Student: The target is an anti-sigma factor antagonist from a Leptospiraceae bacterium: MEYTIRDKGIHKIYELVGSLDIYSASKMKKEINAVLDEDDIDSLVLDMSKVTHMDSSGIALIANLQKKMKTAGSKFALLNVTNDIMAVLRLSSLDNFFTIYNSETDLK

The starting binder is a nanobody: QVQLQESGGGLVQAGDSLRLSCAASGRTSSTNVMGWFRQAPGKEREFVAGIRWSSGRTHYADFVKGRFTISRDNVKNTVYLQMNSLKPEDTAVYYCAAAKSMVKLTEVGGVQYWGQGTQVTVSS

Predicted starting complex, target first:
Amino acid sequence: MEYTIRDKGIHKIYELVGSLDIYSASKMKKEINAVLDEDDIDSLVLDMSKVTHMDSSGIALIANLQKKMKTAGSKFALLNVTNDIMAVLRLSSLDNFFTIYNSETDLK
Amino acid sequence: QVQLQESGGGLVQAGDSLRLSCAASGRTSSTNVMGWFRQAPGKEREFVAGIRWSSGRTHYADFVKGRFTISRDNVKNTVYLQMNSLKPEDTAVYYCAAAKSMVKLTEVGGVQYWGQGTQVTVSS
Repeated sequence: MEYTIRDKGIHKIYELVGSLDIYSASKMKKEINAVLDEDDIDSLVLDMSKVTHMDSSGIALIANLQKKMKTAGSKFALLNVTNDIMAVLRLSSLDNFFTIYNSETDLK
Repeated sequence: QVQLQESGGGLVQAGDSLRLSCAASGRTSSTNVMGWFRQAPGKEREFVAGIRWSSGRTHYADFVKGRFTISRDNVKNTVYLQMNSLKPEDTAVYYCAAAKSMVKLTEVGGVQYWGQGTQVTVSS
């Protein structure tokens, strides 16, 4: 799992590449939490367009980040979720649990 | 070093309004948010409201229910808490707080700088 970071207005967008599994999700959780401790991020967005695989560890990461952001009165969203990843969310009954945008221009 | 000085506390009657001020001196770019906590006798210090210096975007604890409004004045480096429709249960020492992020501000342990506190007492 690799990622790049870009800004659009108040949105900090993490473009994820590869798989969200037990190892990459753990590493990414530590790295993003360190940024959240040092910087004031008002909106966190995960661009999922290049995510090829996600398991329960990936789902747990995303849920944890959403909870942390919402608890601080900040925004959290997923962007460009592919059909394969959406199917993973549906199997876990979480397809309506997250805020999901299909285009960066729809970010609010 | 950031120094925080609260003012505006006092004794008021239920239903009254009160405005707290917090002047910040020595503020740095790493202190991006400010807010208010309160501590009633025998209770733990709890988050009340926070505001981002740059955007002015705010966050409130659920118990506020629209009765309190936080604001800031970037020129005076001052944060305000307008408290309306005060109730006896709002009686507490109110503390100004500063932190790196709103995430850190909502945690007592995440606060970088505290003011000395100002007493607010609401009689029935």

How does it sit?

Tutor: It covers target residues L36 to D42 and K68 to S74, each a helix running into a loop. Numbering is sequential along each chain, not an antibody scheme. The binder's CDR2 meets the target's acidic D40 and D42 and the stretch around G73, while CDR3 lies against both helices. Every structure and outcome here is computed rather than measured.

Student: The first mutant combines V33P, R52S and R57G. Binder V33 grazes target D40, R52 forms salt bridges with target D40 and D42, and R57 pairs with D42. If these were the only differences, would binding remain the same?

Tutor: No, it is predicted to decrease sharply, with no reliable pose. Losing positive charge beside an acidic loop is a plausible cause, but this mutant cannot separate the three edits.

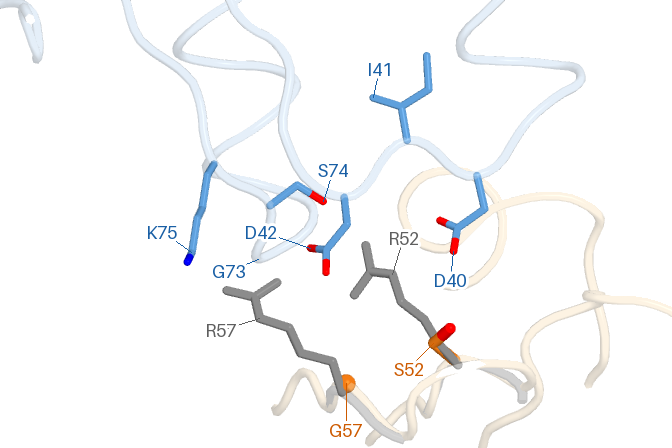
R52S and R57G are overlaid on the earlier pose near target D40, D42 and S74, with old side chains gray, new ones orange and target residues blue. Throughout, dashed lines are the polar contacts of just the one model drawn; the discussion ignores those that don't recur across predictions.

Student: Besides its salt bridges, binder R52 hydrogen-bonds to target S74. Estimate whether R52Y alone improves, impairs or maintains binding.

Tutor: Likely impairs, and severely. No trustworthy pose emerges. Tyrosine can hydrogen-bond, but presumably cannot replace a positive charge between the target's aspartates.

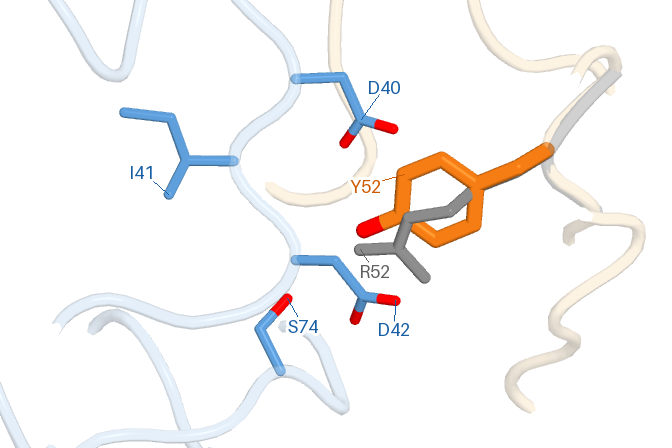
R52Y is overlaid on the earlier pose beside target D40, D42 and S74.

Student: In CDR3, V103 rests against target K68 and A72. Up, down or flat: how does V103F affect binding?

Tutor: Up, by prediction, making this the best design so far. The ring keeps those contacts and adds target L36 and M69, probably filling a hydrophobic space between the helices.

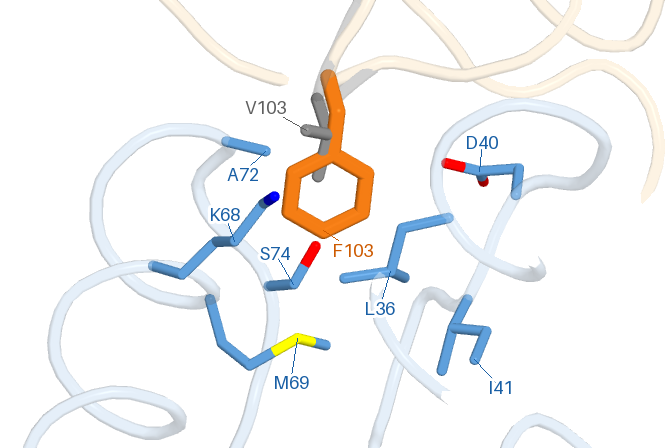
V103F is shown among target L36, K68, M69 and A72.

Student: Next come M102F, K104R and T106V together. Binder M102 touches target A72 and makes a backbone hydrogen bond to D40, K104 lies against target D37, and T106 brushes target T71. Is this a gain or a loss, in your view?

Tutor: Seemingly a gain in predicted binding, and all three carry forward. Binder F102 keeps the backbone bond and leans on target D40 instead of A72, R104 adds a hydrogen bond to target D37's backbone, and V106 settles against target T71. Binder R57 also gains hydrogen bonds to target S74 and the A72 backbone, while R52 loses its bond to S74. A closer fit may explain it, but no single edit can take the credit.

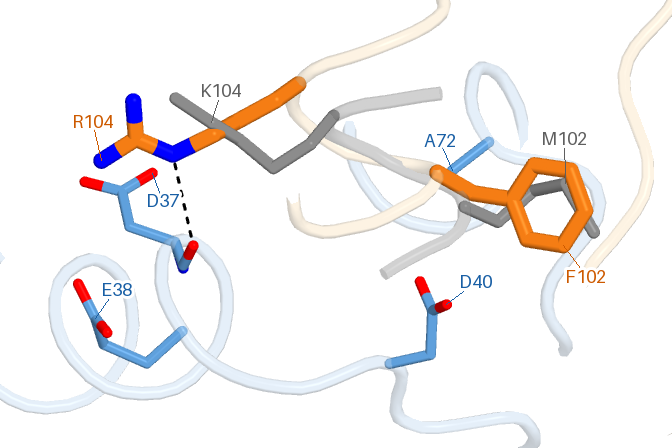
M102F and K104R appear with target D37, E38, D40 and A72.

Student: Binder R57 now pairs with target D42 and hydrogen-bonds to S74 and the backbones of A72 and G73. Would R57P bind less well than the best design so far?

Tutor: Yes, far less well in the prediction, which finds no dependable pose. Proline has neither charge nor hydrogen-bond donors, and it may also distort CDR2.

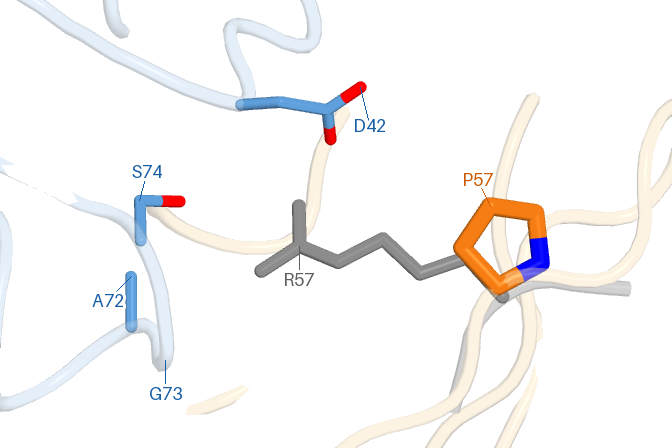
R57P is shown with target D42, A72, G73 and S74.

Student: Binder F103 nestles among target L36, D40, I41, K68, M69 and A72. With F103Y as the only difference, would binding stay the same?

Tutor: No, it is expected to fall steeply, and the binder's placement becomes uncertain. The added hydroxyl may be costly to bury in a largely nonpolar pocket.

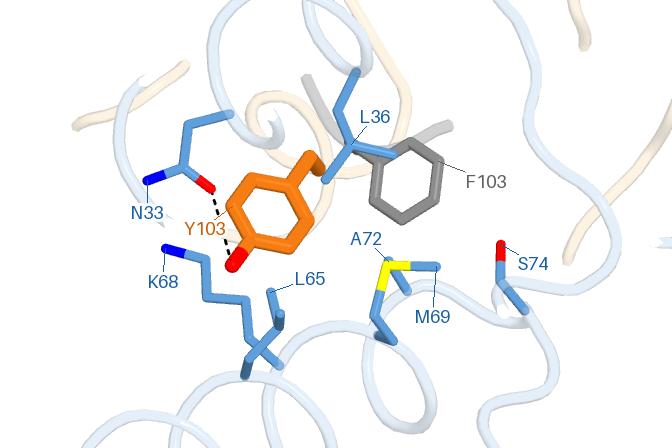
F103Y appears with target L36, K68, M69 and A72.

Student: Binder S101 hydrogen-bonds to the backbone of target L36 and touches D39 and D40. Does S101V improve, impair or maintain binding?

Tutor: It likely impairs it, by a large computed margin. Valine touches target E38, D39 and D40 but loses the hydrogen bond, and binder R57 loses its bond to target S74. A small hydroxyl seems better suited to this helix end than a branched hydrocarbon.

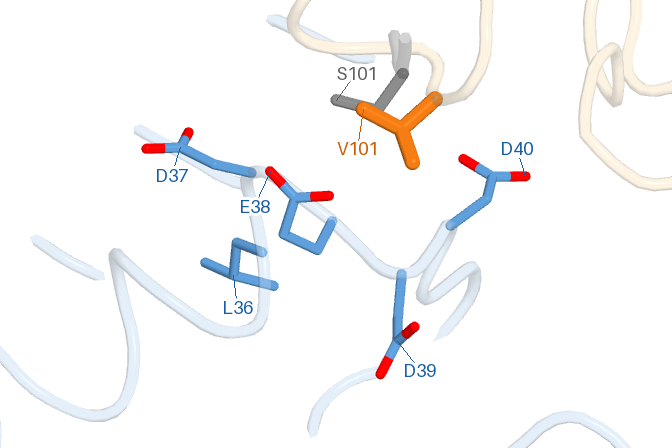
S101V is shown beside target L36 through D40.

Student: T31, in CDR1, has no lasting contact with the target. Is binding up, down or flat with T31V?

Tutor: Up, as modelled, so the edit is kept. Valine makes no lasting contact either, so the contacts do not explain the gain.

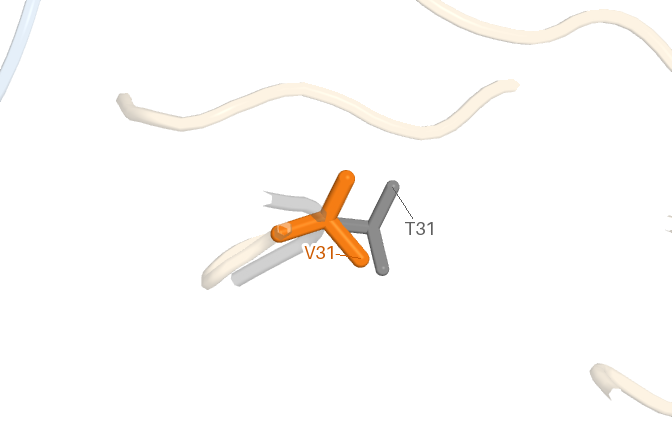
T31V is shown with no target residue near enough to draw.

Student: S55, in CDR2, also lacks a steady partner on the target. Would you call S55D a gain or a loss?

Tutor: A predicted gain, and it joins the best design so far. Yet the aspartate sits near the like charge of target D42, and binder R52 stops packing against target D40, though its salt bridges remain. Neither change accounts for the improvement.

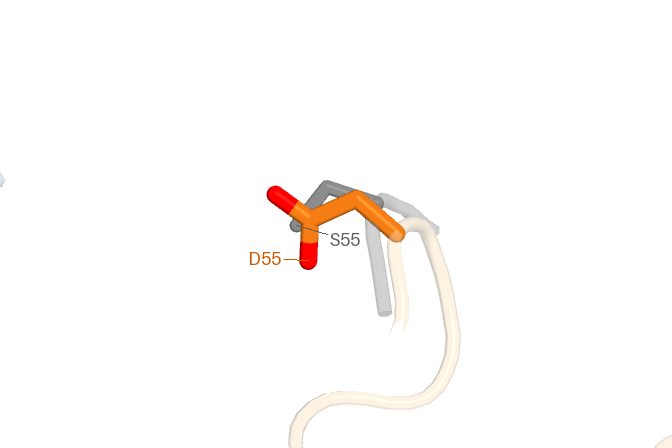
S55D is shown without target residues, none being close enough.

Student: F103V restores the original residue where the binder's ring spans target L36, D40, I41, K68, M69 and A72. Would it bind less well?

Tutor: Yes, less well, by prediction. Valine reaches only target L36 and K68. Binder S101 gains a hydrogen bond to target D37's backbone, but that apparently cannot make up for the emptier pocket.

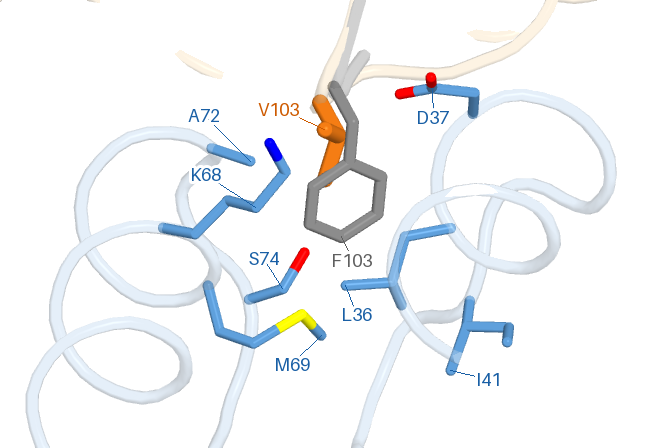
F103V appears among target L36, I41, K68, M69 and A72.

Student: Binder R52 still forms salt bridges with target D40 and D42. If R52Y were the only change to the best design so far, would binding remain the same?

Tutor: No, predicted binding again drops greatly, with no credible pose. The intervening edits do not seem to remove the need for those salt bridges.

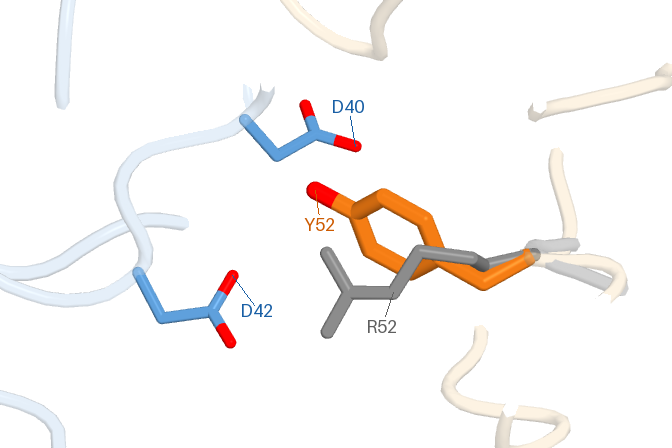
R52Y is superimposed on the earlier pose near target D40 and D42.

Student: And F103Y, now that the binder carries V31 and D55? The phenylalanine still sits between the target's helices. What is your estimate?

Tutor: It likely impairs binding, though the predicted loss is less severe than before. This time there is a pose: tyrosine hydrogen-bonds to target N33 and, through its backbone, to D40. It still touches target L36 and K68 but leaves I41, M69 and A72. Satisfying the hydroxyl may draw the ring away from its hydrophobic partners.

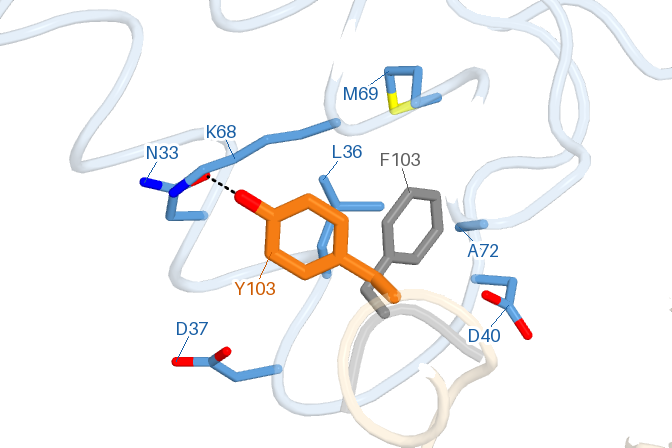
F103Y is shown with target N33, L36, D40 and K68.

Student: F103L replaces the ring in that same pocket with an aliphatic side chain. Up, down or flat?

Tutor: Down, and far down in the prediction. Leucine keeps target L36, K68, M69 and A72 but misses D40 and I41. Binder S101 also loses its hydrogen bond to target L36, and K100 its packing against target E38. Since the smaller valine costs less, shape and the seating of the loop probably matter beyond size alone.

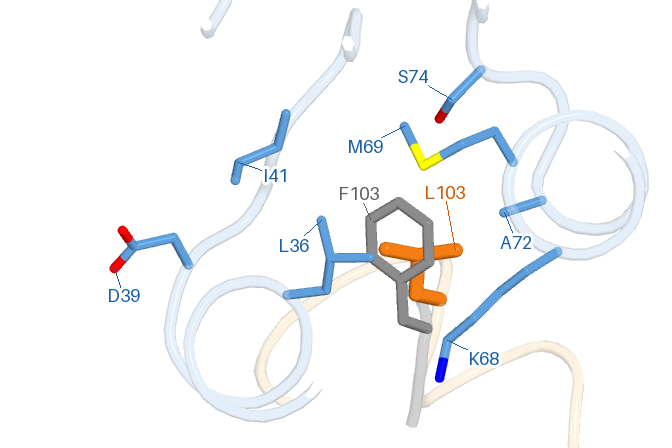
F103L appears among target L36, I41, K68, M69 and A72.

Student: Binder R57 links target D42 with A72, G73 and S74. Is R57E a gain or a loss, in your view?

Tutor: Seemingly a heavy loss in computed binding, with no convincing pose. Glutamate would probably repel target D42, and its side chain cannot donate hydrogen bonds to backbone carbonyls.

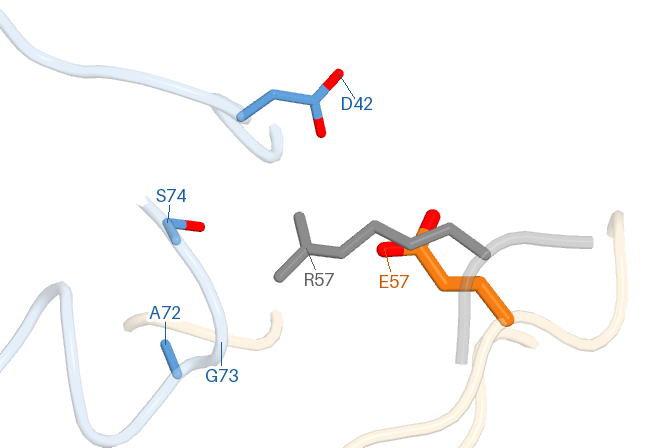
R57E is shown near target D42, A72, G73 and S74.

Student: R52H puts histidine where the binder's arginine pairs with target D40 and D42. Would it bind less well than the best design so far?

Tutor: Yes, it is expected to bind much less well. Histidine only grazes target D40, and binder R57 loses its bond to target G73. Shorter and mostly neutral, histidine seems no more able than tyrosine to supply the charge.

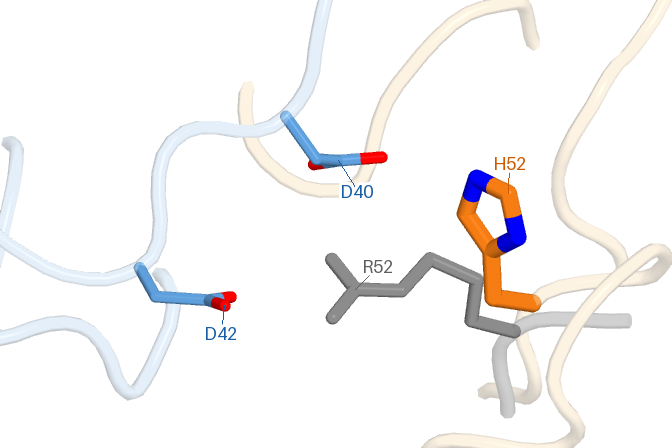
R52H appears beside target D40 and D42.

Student: Binder R104 lies against target D37, hydrogen-bonds to its backbone and, in the best design so far, forms a salt bridge with E38. Would binding remain the same with R104N?

Tutor: No, it is predicted to decrease. Asparagine still touches target D37 but loses the hydrogen bond and salt bridge, probably for lack of reach and charge.

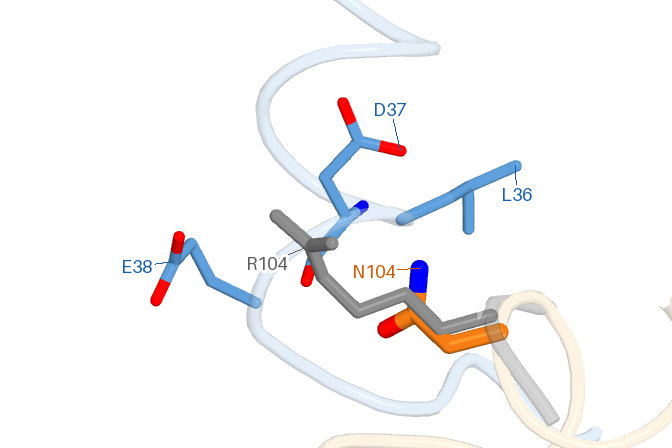
R104N is shown with target L36, D37 and E38.

Student: Which design comes out best overall?

Tutor: The one carrying T31V, S55D, M102F, V103F, K104R and T106V. Its interface is confidently modelled, and it is predicted to bind far better than the start: QVQLQESGGGLVQAGDSLRLSCAASGRTSSVNVMGWFRQAPGKEREFVAGIRWSDGRTHYADFVKGRFTISRDNVKNTVYLQMNSLKPEDTAVYYCAAAKSFFRLVEVGGVQYWGQGTQVTVSS

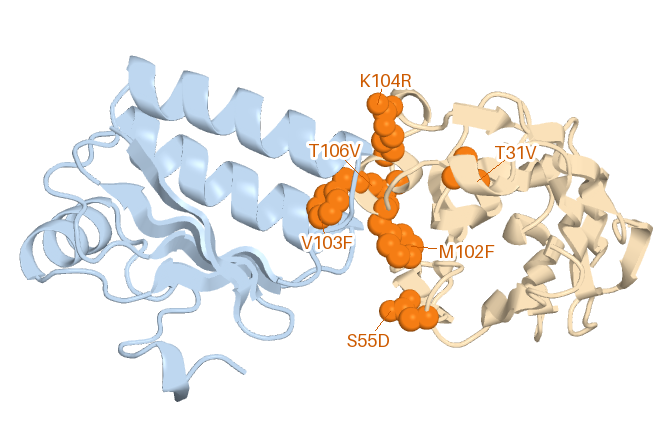
The whole final complex shows the target in pale blue, the binder in pale orange and side chains that differ from the start as orange spheres.

Student: So what does this target want from a binder?

Tutor: The predictions favor arginines at binder positions 52 and 57, facing the target's acidic loop, and phenylalanine at 103 between its helices. They also favor serine at binder position 101, bonding to the target's backbone, and a long, positive side chain at 104 beside target D37 and E38. Binder F102 and V106 are supported only as part of a group, while V31 and D55 help for reasons the contacts leave open. The predictions argue against removing or reversing the charge at 52 or 57, trading the hydroxyl at 101 for valine's methyl, shortening 104 to asparagine, or putting valine, leucine or tyrosine at 103.